Scientist: The target is coenzyme PQQ synthesis protein D (PqqD) from Methylococcaceae: MTRIRQLLSLSSAIRRSENSLSAEVDDTVVLMSIQQGAYYSLDSIGAEIWRRLDRPMLVTELCAILKQEYDAEPTTIQRDVLALLESLDKECLIEIVPEPTAR

The starting design is an 84-residue minibinder: SLLILIAFFEKIKRVYNNVNFSEEQKELYKKIEKVVNSEDPDEKELKELLVEYLKLLAIDPLEGNEEIKKYFKIFPTPSSWKKR

A model of the two together, with the target as the first chain:
Amino acid sequence: MTRIRQLLSLSSAIRRSENSLSAEVDDTVVLMSIQQGAYYSLDSIGAEIWRRLDRPMLVTELCAILKQEYDAEPTTIQRDVLALLESLDKECLIEIVPEPTAR
Amino acid sequence: SLLILIAFFEKIKRVYNNVNFSEEQKELYKKIEKVVNSEDPDEKELKELLVEYLKLLAIDPLEGNEEIKKYFKIFPTPSSWKKR
Repeated sequence: MTRIRQLLSLSSAIRRSENSLSAEVDDTVVLMSIQQGAYYSLDSIGAEIWRRLDRPMLVTELCAILKQEYDAEPTTIQRDVLALLESLDKECLIEIVPEPTAR
Repeated sequence: SLLILIAFFEKIKRVYNNVNFSEEQKELYKKIEKVVNSEDPDEKELKELLVEYLKLLAIDPLEGNEEIKKYFKIFPTPSSWKKR
């Protein structure tokens, strides 16, 4: 009984998994995953992203916020954000909300 | 929930048994263990202690204990963005 994992895209909504624990250390974040039994660290940019995931967040909205805060090309932000989110999802630190709801 | 926090402690216990921690880390671990084993564990207190333990683990063992680095994974993080 294997569920097909939904691919993460700009239209996806995501949030922190309830099976993750995090703590802020200066401008970074340390994370722990129950499922993986492992620890992770995020630098200041990753920590900024993580702080916004305490509630459901559309990937495209997250990228828009980051564009206002960082001097980087929009497509670079989108690519880098998706790469980080895919890594977090693979480690069970976030979850993808099925079928994003338009606001 | 309290059950999820106890599960976090059980994972920490596995690492604790395999790494040589500082006295401060051992003291905090023992505080957490005492709360988990108490008759009526307080969820807020347990969470606060676990968060403090994570902070301490990231600061102390990473600087002075190469063994803890085996339990840390590196994410691909954006490093080229400049803050406005």

How does it sit?

Colleague: Its first and third helices lie against the target's strands, around Leu21, Val30, Met32 and Tyr39. A short binder strand pairs with the backbone of target Tyr39. The binder's tail then runs along the target's helices, placing Phe75 by target Leu88 and Trp81 by target Ile45 and Tyr70. All the structures and outcomes here are computed, and none rests on a binding measurement.

Scientist: Take V51A+K82T. Val51, in the third helix, rests on target Ala23, and Lys82, in the tail, makes a backbone hydrogen bond with target Asp71.

Colleague: The pair is computed to be unfavorable, so the starting design remains the template. Thr82 keeps the backbone bond, but Ala51 only grazes target residues 21 to 23. Thinner packing is a plausible cause, though the substitutions come together.

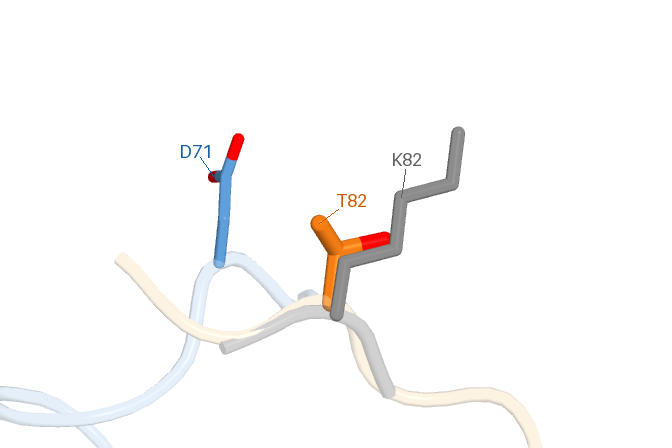
K82T beside target Asp71, with the old side chain gray, the new one orange and target residues blue. Only one of the repeated predictions is pictured each time, with dashes for its possible hydrogen bonds; a bond that most other predictions lack is treated as absent in the text.

Scientist: What about K11M+Y16H, in the first helix? Lys11 lies on target Met32 and Ile34, while Tyr16 has no lasting target contact.

Colleague: This design is computed to be favorable and becomes the template. Met11 lies against target Met32, Ser33, Gly37, Ala38 and Tyr39, with a backbone-mediated hydrogen bond to Tyr39. Binder Lys47 and Val51 also reach target Leu21, while His16 stays off the interface. A flexible, uncharged chain probably settles here more easily than lysine, but a contribution from His16 cannot be excluded.

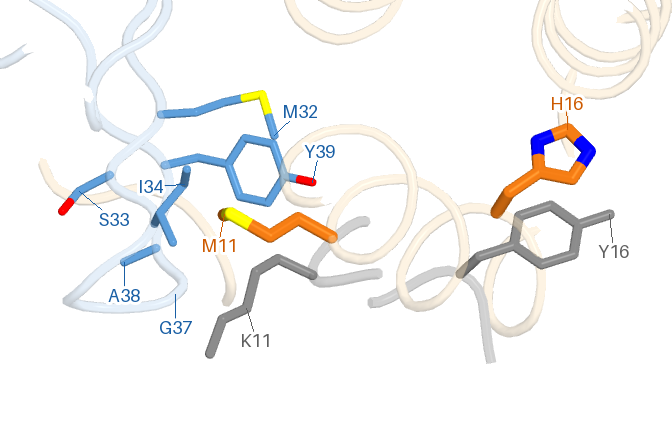
K11M+Y16H with target Met32, Ser33, Ile34, Gly37, Ala38 and Tyr39.

Scientist: In that helix, Phe8 covers target Ser20, Leu21, Met32 and Ile34. What does F8Y do?

Colleague: It is computed to be neutral, and the template stays. Tyr8 covers the same residues and adds hydrogen bonds to the backbone of target Ser20 and Leu21. These may only repay the cost of taking its hydroxyl out of water.

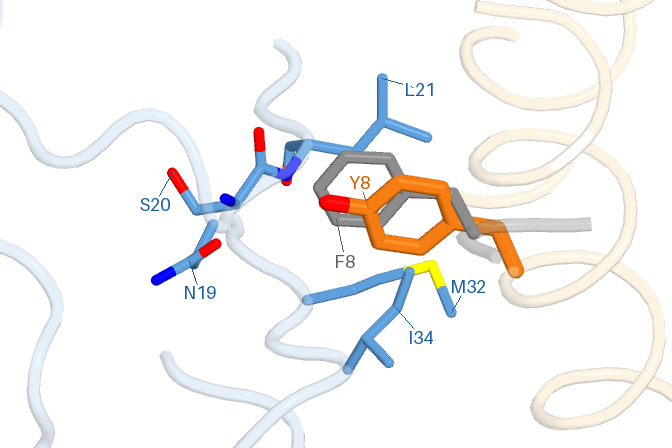
F8Y with target Asn19, Ser20, Leu21, Met32 and Ile34.

Scientist: And K82R, where the lysine's backbone bonds to target Asp71?

Colleague: No real change is computed. Arg82 makes the same bond, as expected for a contact that needs no particular side chain.

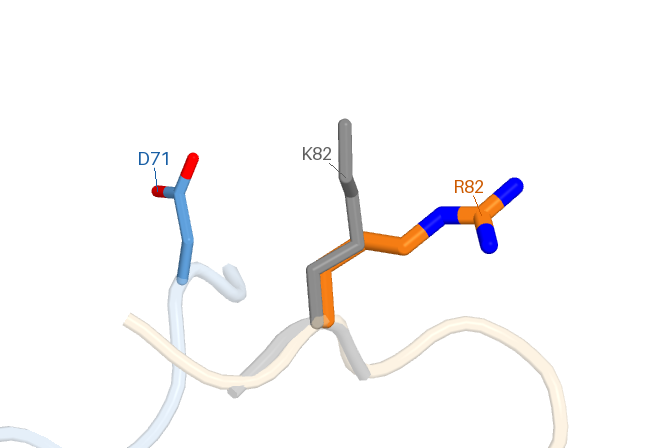
K82R beside target Asp71.

Scientist: Leu54, in the third helix, sits among target Ser22, Ala23, Val30, Met32 and Tyr39. How does L54H fare?

Colleague: It is computed to be strongly unfavorable. No reliable binding arrangement emerges, so there are no new contacts to describe. This largely nonpolar site probably cannot satisfy histidine's polar ring.

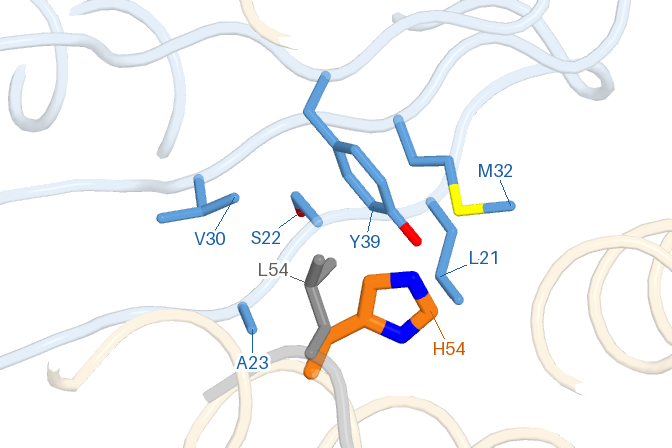
L54H with target Leu21, Ser22, Ala23, Val30, Met32 and Tyr39.

Scientist: Suppose F8L replaces the ring that spans target Ser20, Leu21, Met32 and Ile34.

Colleague: That substitution is computed to be unfavorable. Leu8 no longer reaches target Ser20, and binder Ala7 loses target Ile34. Since tyrosine is tolerated, the patch seems to need the breadth of an aromatic ring.

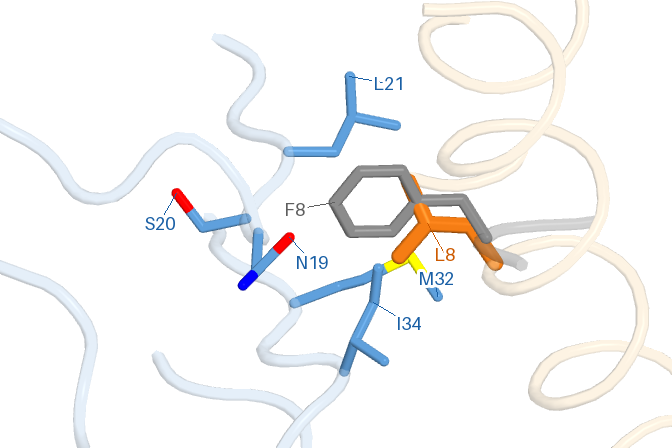
F8L with target Asn19, Ser20, Leu21, Met32 and Ile34.

Scientist: Consider L57K+A58L, in the third helix. Leu57 leans on target Tyr39 and Ala58 on target Val30.

Colleague: Together they are computed to be highly unfavorable. Leu58 still meets Val30, but Lys57 has no stable target contact, and binder Met11 loses its hydrogen bond to Tyr39. The charge may pull residue 57 away from the ring, or the larger residue 58 may crowd the helix. This design cannot separate the two.

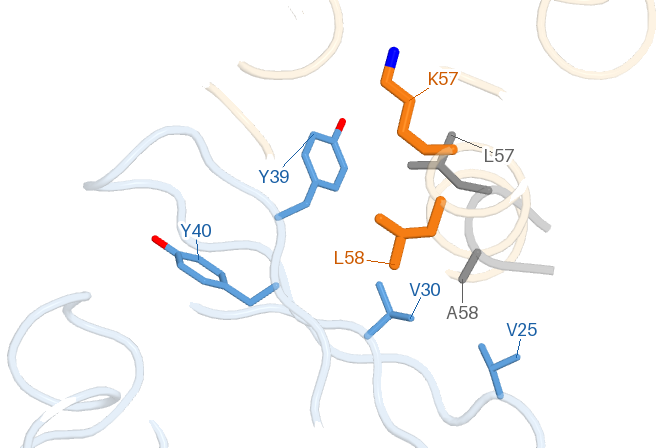
L57K+A58L with target Val25, Val30, Tyr39 and Tyr40.

Scientist: What of K82N+R84Q? Lys82 has its backbone bond to target Asp71. The terminal Arg84 lies along target Glu69 to Asp71, bonds to the backbone of Lys67, Glu69 and Tyr70, and forms a salt bridge with Asp71.

Colleague: The pair is computed to be neutral. Asn82 retains its bond. Gln84 keeps the packing and the bonds to target Glu69 and Tyr70, but gives up the Lys67 bond and the salt bridge. Water may compete well for such interactions at a chain end.

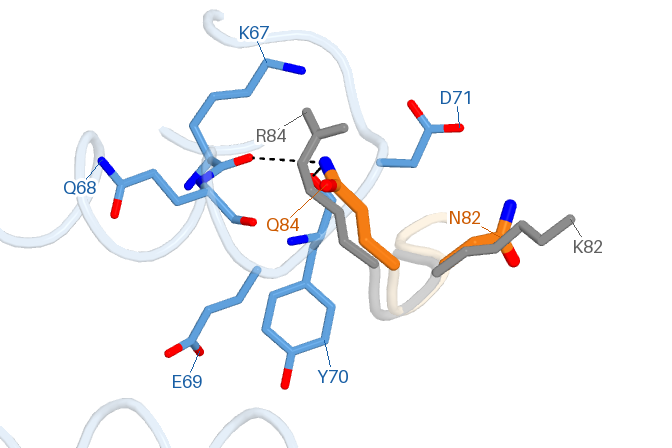
K82N+R84Q with target Lys67, Gln68, Glu69, Tyr70 and Asp71.

Scientist: How about L54D, at the leucine surrounded by target Ala23, Val30, Met32 and Tyr39?

Colleague: The effect is computed to be severely unfavorable, with no dependable placement on the target. Aspartate is shorter and would bury a charge among nonpolar groups, which likely compounds the loss of packing.

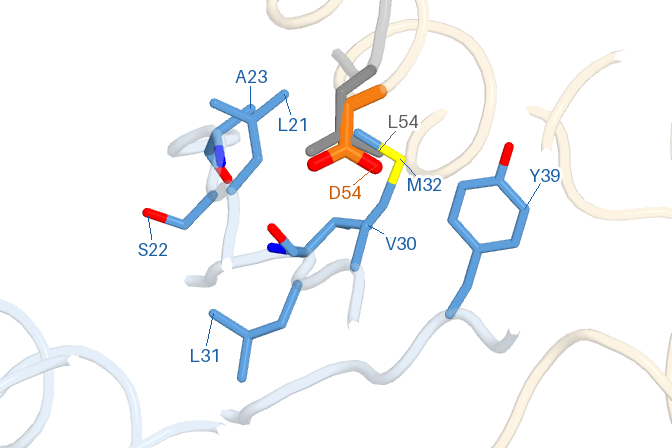
L54D with target Leu21, Ser22, Ala23, Val30, Leu31, Met32 and Tyr39.

Scientist: And L50K+L54K? Leu54 fills that same site, while Leu50, a helical turn away, just brushes target Leu21.

Colleague: This design is computed to be very unfavorable, and its position on the target is uncertain. Given the histidine and aspartate results, Lys54 is the likelier cause, although Lys50 may contribute.

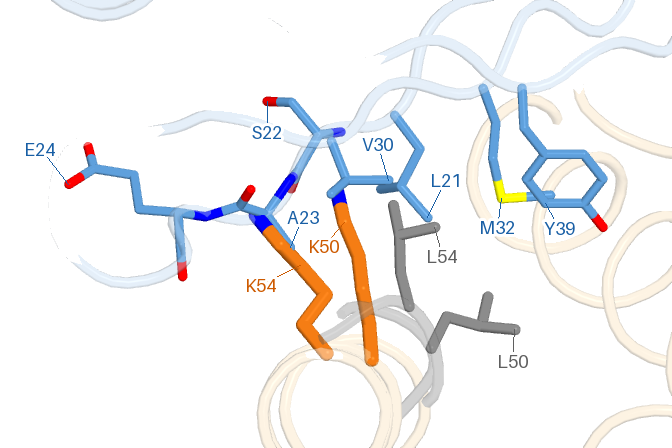
L50K+L54K laid onto the earlier design's pose, with target Leu21, Ser22, Ala23, Glu24, Val30, Met32 and Tyr39.

Scientist: What happens with R84K, given the arginine's backbone contacts and its salt bridge to target Asp71?

Colleague: It is computed to make little difference. Lys84 still lies along target Glu69 to Asp71 and bonds to the backbone of Lys67 and Glu69. The salt bridge and the Tyr70 bond disappear, so both seem dispensable.

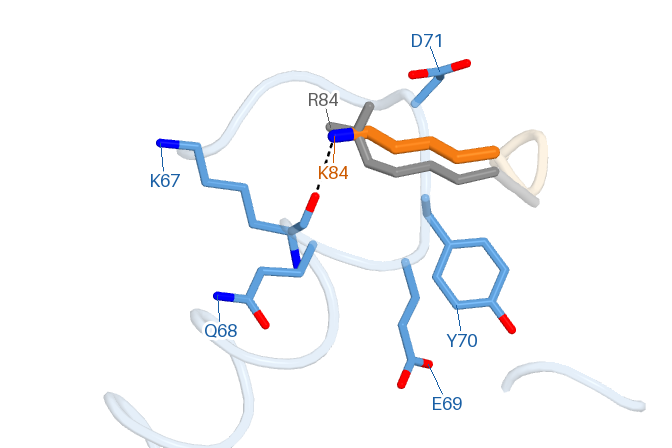
R84K with target Lys67, Gln68, Glu69, Tyr70 and Asp71.

Scientist: In the template, Val51 touches target Leu21 and Ala23. What about V51L?

Colleague: The larger residue is computed to be unfavorable. Leu51 touches the same pair, but binder Leu54 loses target Ala23, so the extra bulk may shift the helix. With the earlier design containing Ala51, this suggests that valine is about the size that fits.

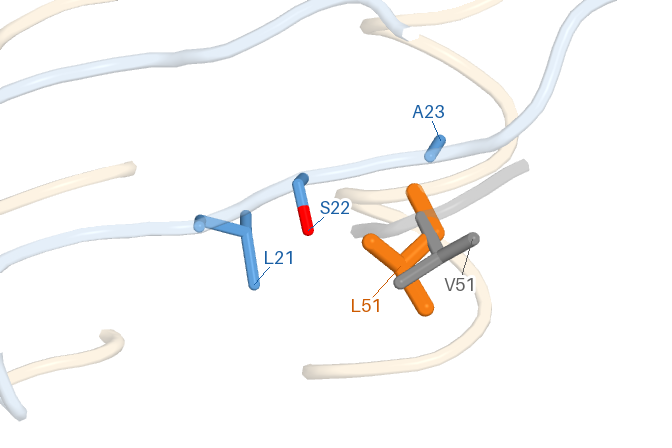
V51L with target Leu21, Ser22 and Ala23.

Scientist: Take V15Q+K55R. Val15, in the first helix, contacts target Tyr39, and Lys55, in the third, contacts target Val25.

Colleague: The combination is computed to be neutral. Gln15 stays against Tyr39 and hydrogen-bonds to it, while Arg55 only skims target residues 23 to 25. Binder Met11 loses its own bond to Tyr39, so gains and losses may cancel.

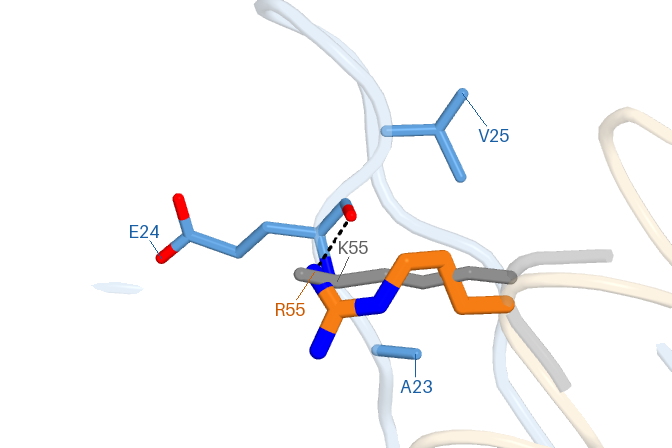
K55R with target Ala23, Glu24 and Val25.

Scientist: How does F72L+P76V do? Phe72, in the binder's strand, sits against target Val30, Tyr39 and Tyr40. Pro76, in the tail, is only lightly in touch with target Leu84.

Colleague: It is computed to be unfavorable. Leu72 keeps both tyrosines but misses Val30, and Val76 grazes target Asp43. The tail gains backbone-mediated bonds to Asp43, yet binder Phe75 loses target Leu93 and binder Pro78 loses target Ile45. Losing either the aromatic ring's reach or proline's stiffness could explain the result.

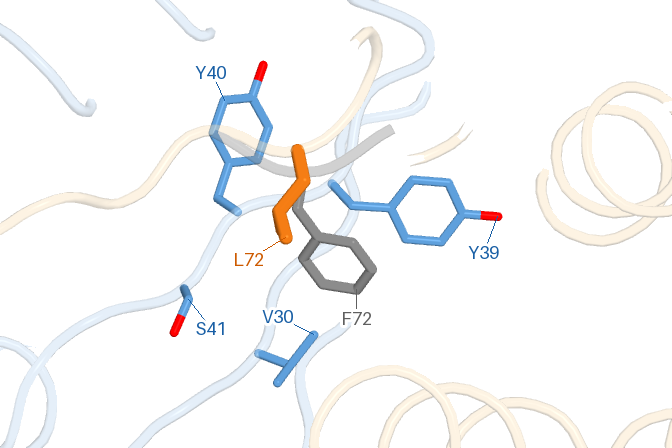
F72L with target Val30, Tyr39, Tyr40 and Ser41.

Scientist: What does R84Q do alone, replacing the arginine that lies along target Glu69 to Asp71 and pairs with that aspartate?

Colleague: Again the effect is computed to be negligible. Gln84 preserves the packing and the bonds to the backbone of target Glu69 and Tyr70. The position evidently needs no positive charge.

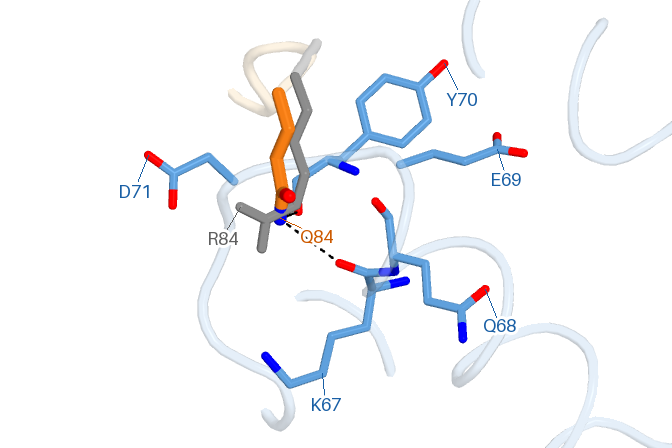
R84Q with target Lys67, Gln68, Glu69, Tyr70 and Asp71.

Scientist: Ile59, in the third helix, rests against target Val25. And I59V?

Colleague: The design is computed to be on a par with the template. The shorter Val59 hardly reaches Val25, which suggests that this contact contributes little.

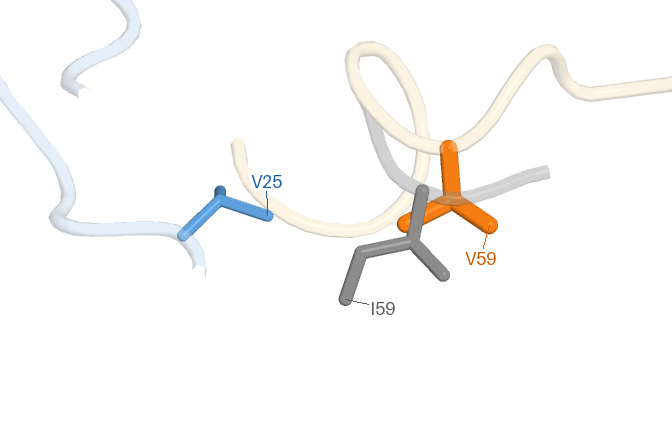
I59V beside target Val25.

Scientist: What about L50I, where the leucine makes only glancing contact with target Leu21?

Colleague: That is computed to be neutral. Ile50 sits more firmly against Leu21, but the gain is presumably too small to matter.

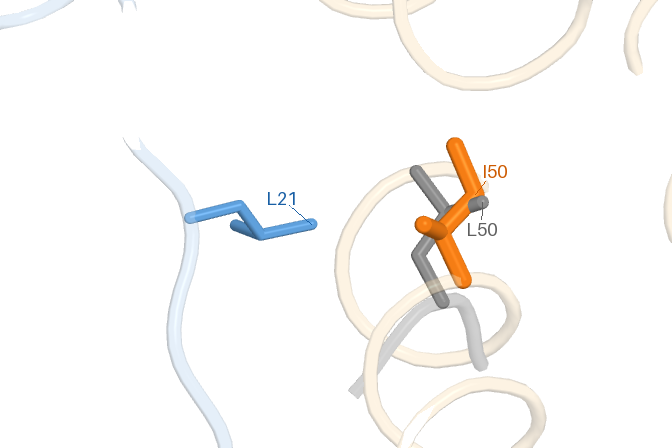
L50I beside target Leu21.

Scientist: Leu57 lies against the ring of target Tyr39. How does L57M fare?

Colleague: The substitution is computed to be favorable, and this design becomes the template. Met57 contacts the same tyrosine, while binder Lys73 loses its salt bridge to target Glu91. These contacts do not explain the gain. Methionine's flexibility and polarizable sulfur may simply suit the aromatic ring better.

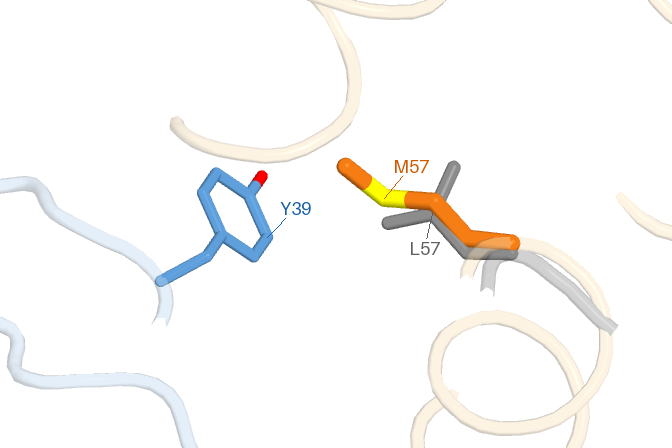
L57M beside target Tyr39.

Scientist: Consider M11E+K47I. Met11 lies on target Met32, Ser33 and Gly37 to Tyr39, with a hydrogen bond to Tyr39. Lys47, in the third helix, touches target Leu21.

Colleague: The pair is computed to be strongly unfavorable, so the template stands. Glu11 contacts only target Met32 and Ile34, as the original lysine does, and Ile47 has no persistent target contact. Binder Lys73 also loses a backbone bond to target Ser41. A charge at position 11 probably resists settling into methionine's site, though Ile47 may share the blame.

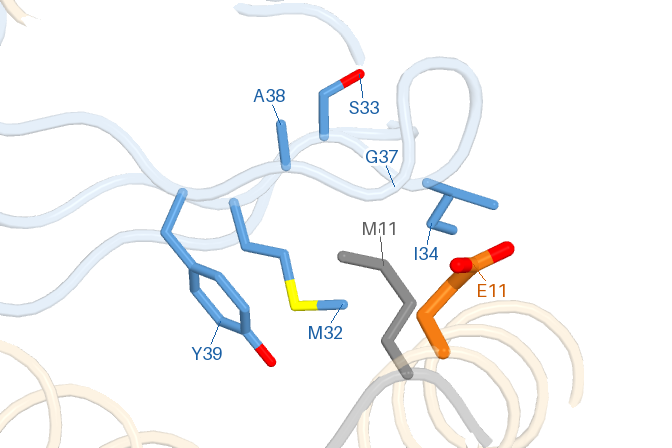
M11E with target Met32, Ser33, Ile34, Gly37, Ala38 and Tyr39.

Scientist: Which design is best overall?

Colleague: The one carrying K11M+Y16H+L57M. It is computed to be far more favorable than the start, and its interface is predicted with confidence.

Its sequence is: SLLILIAFFEMIKRVHNNVNFSEEQKELYKKIEKVVNSEDPDEKELKELLVEYLKLMAIDPLEGNEEIKKYFKIFPTPSSWKKR

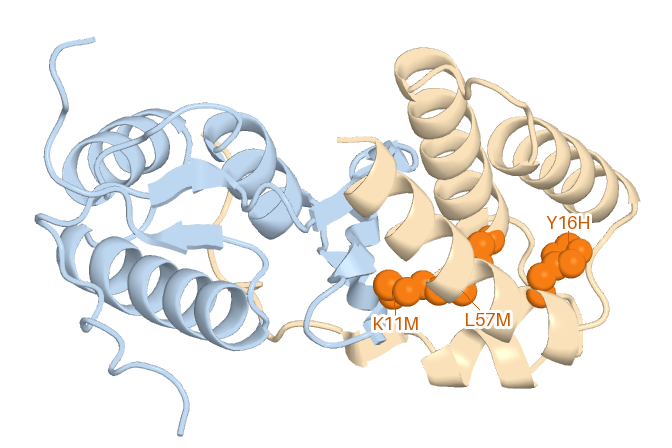
The whole final complex, with the target pale blue, the binder pale orange and the side chains that differ from the start as orange spheres.

Scientist: So what does this target want from a binder?

Colleague: The predictions favor nonpolar side chains fitted closely to the strand surface formed by target Leu21, Val30, Met32 and Tyr39. On the binder, that means leucine at 54, an aromatic ring at 8, compact valine at 51 and methionine at 57. They also favor methionine at 11 and keeping Phe72 and Pro76, although that evidence comes from paired substitutions.

The modelled interface continues through the backbone pairing of binder Lys73 and Phe75 with target Tyr39 and Ser41, and through the packing of binder Phe75 and Trp81 against the target's helices. Those residues are never varied, so their importance is inferred from contacts alone. Binder positions 82 and 84 accept several polar residues, and 50 and 59 tolerate conservative swaps.

Above all, the predictions argue against a polar or charged residue at 54. They also discourage shrinking the ring at 8, enlarging 51 and, less certainly, placing a charge at 11 or 57. Here, close nonpolar packing is predicted to count for more than an added hydrogen bond or a salt bridge at the edge.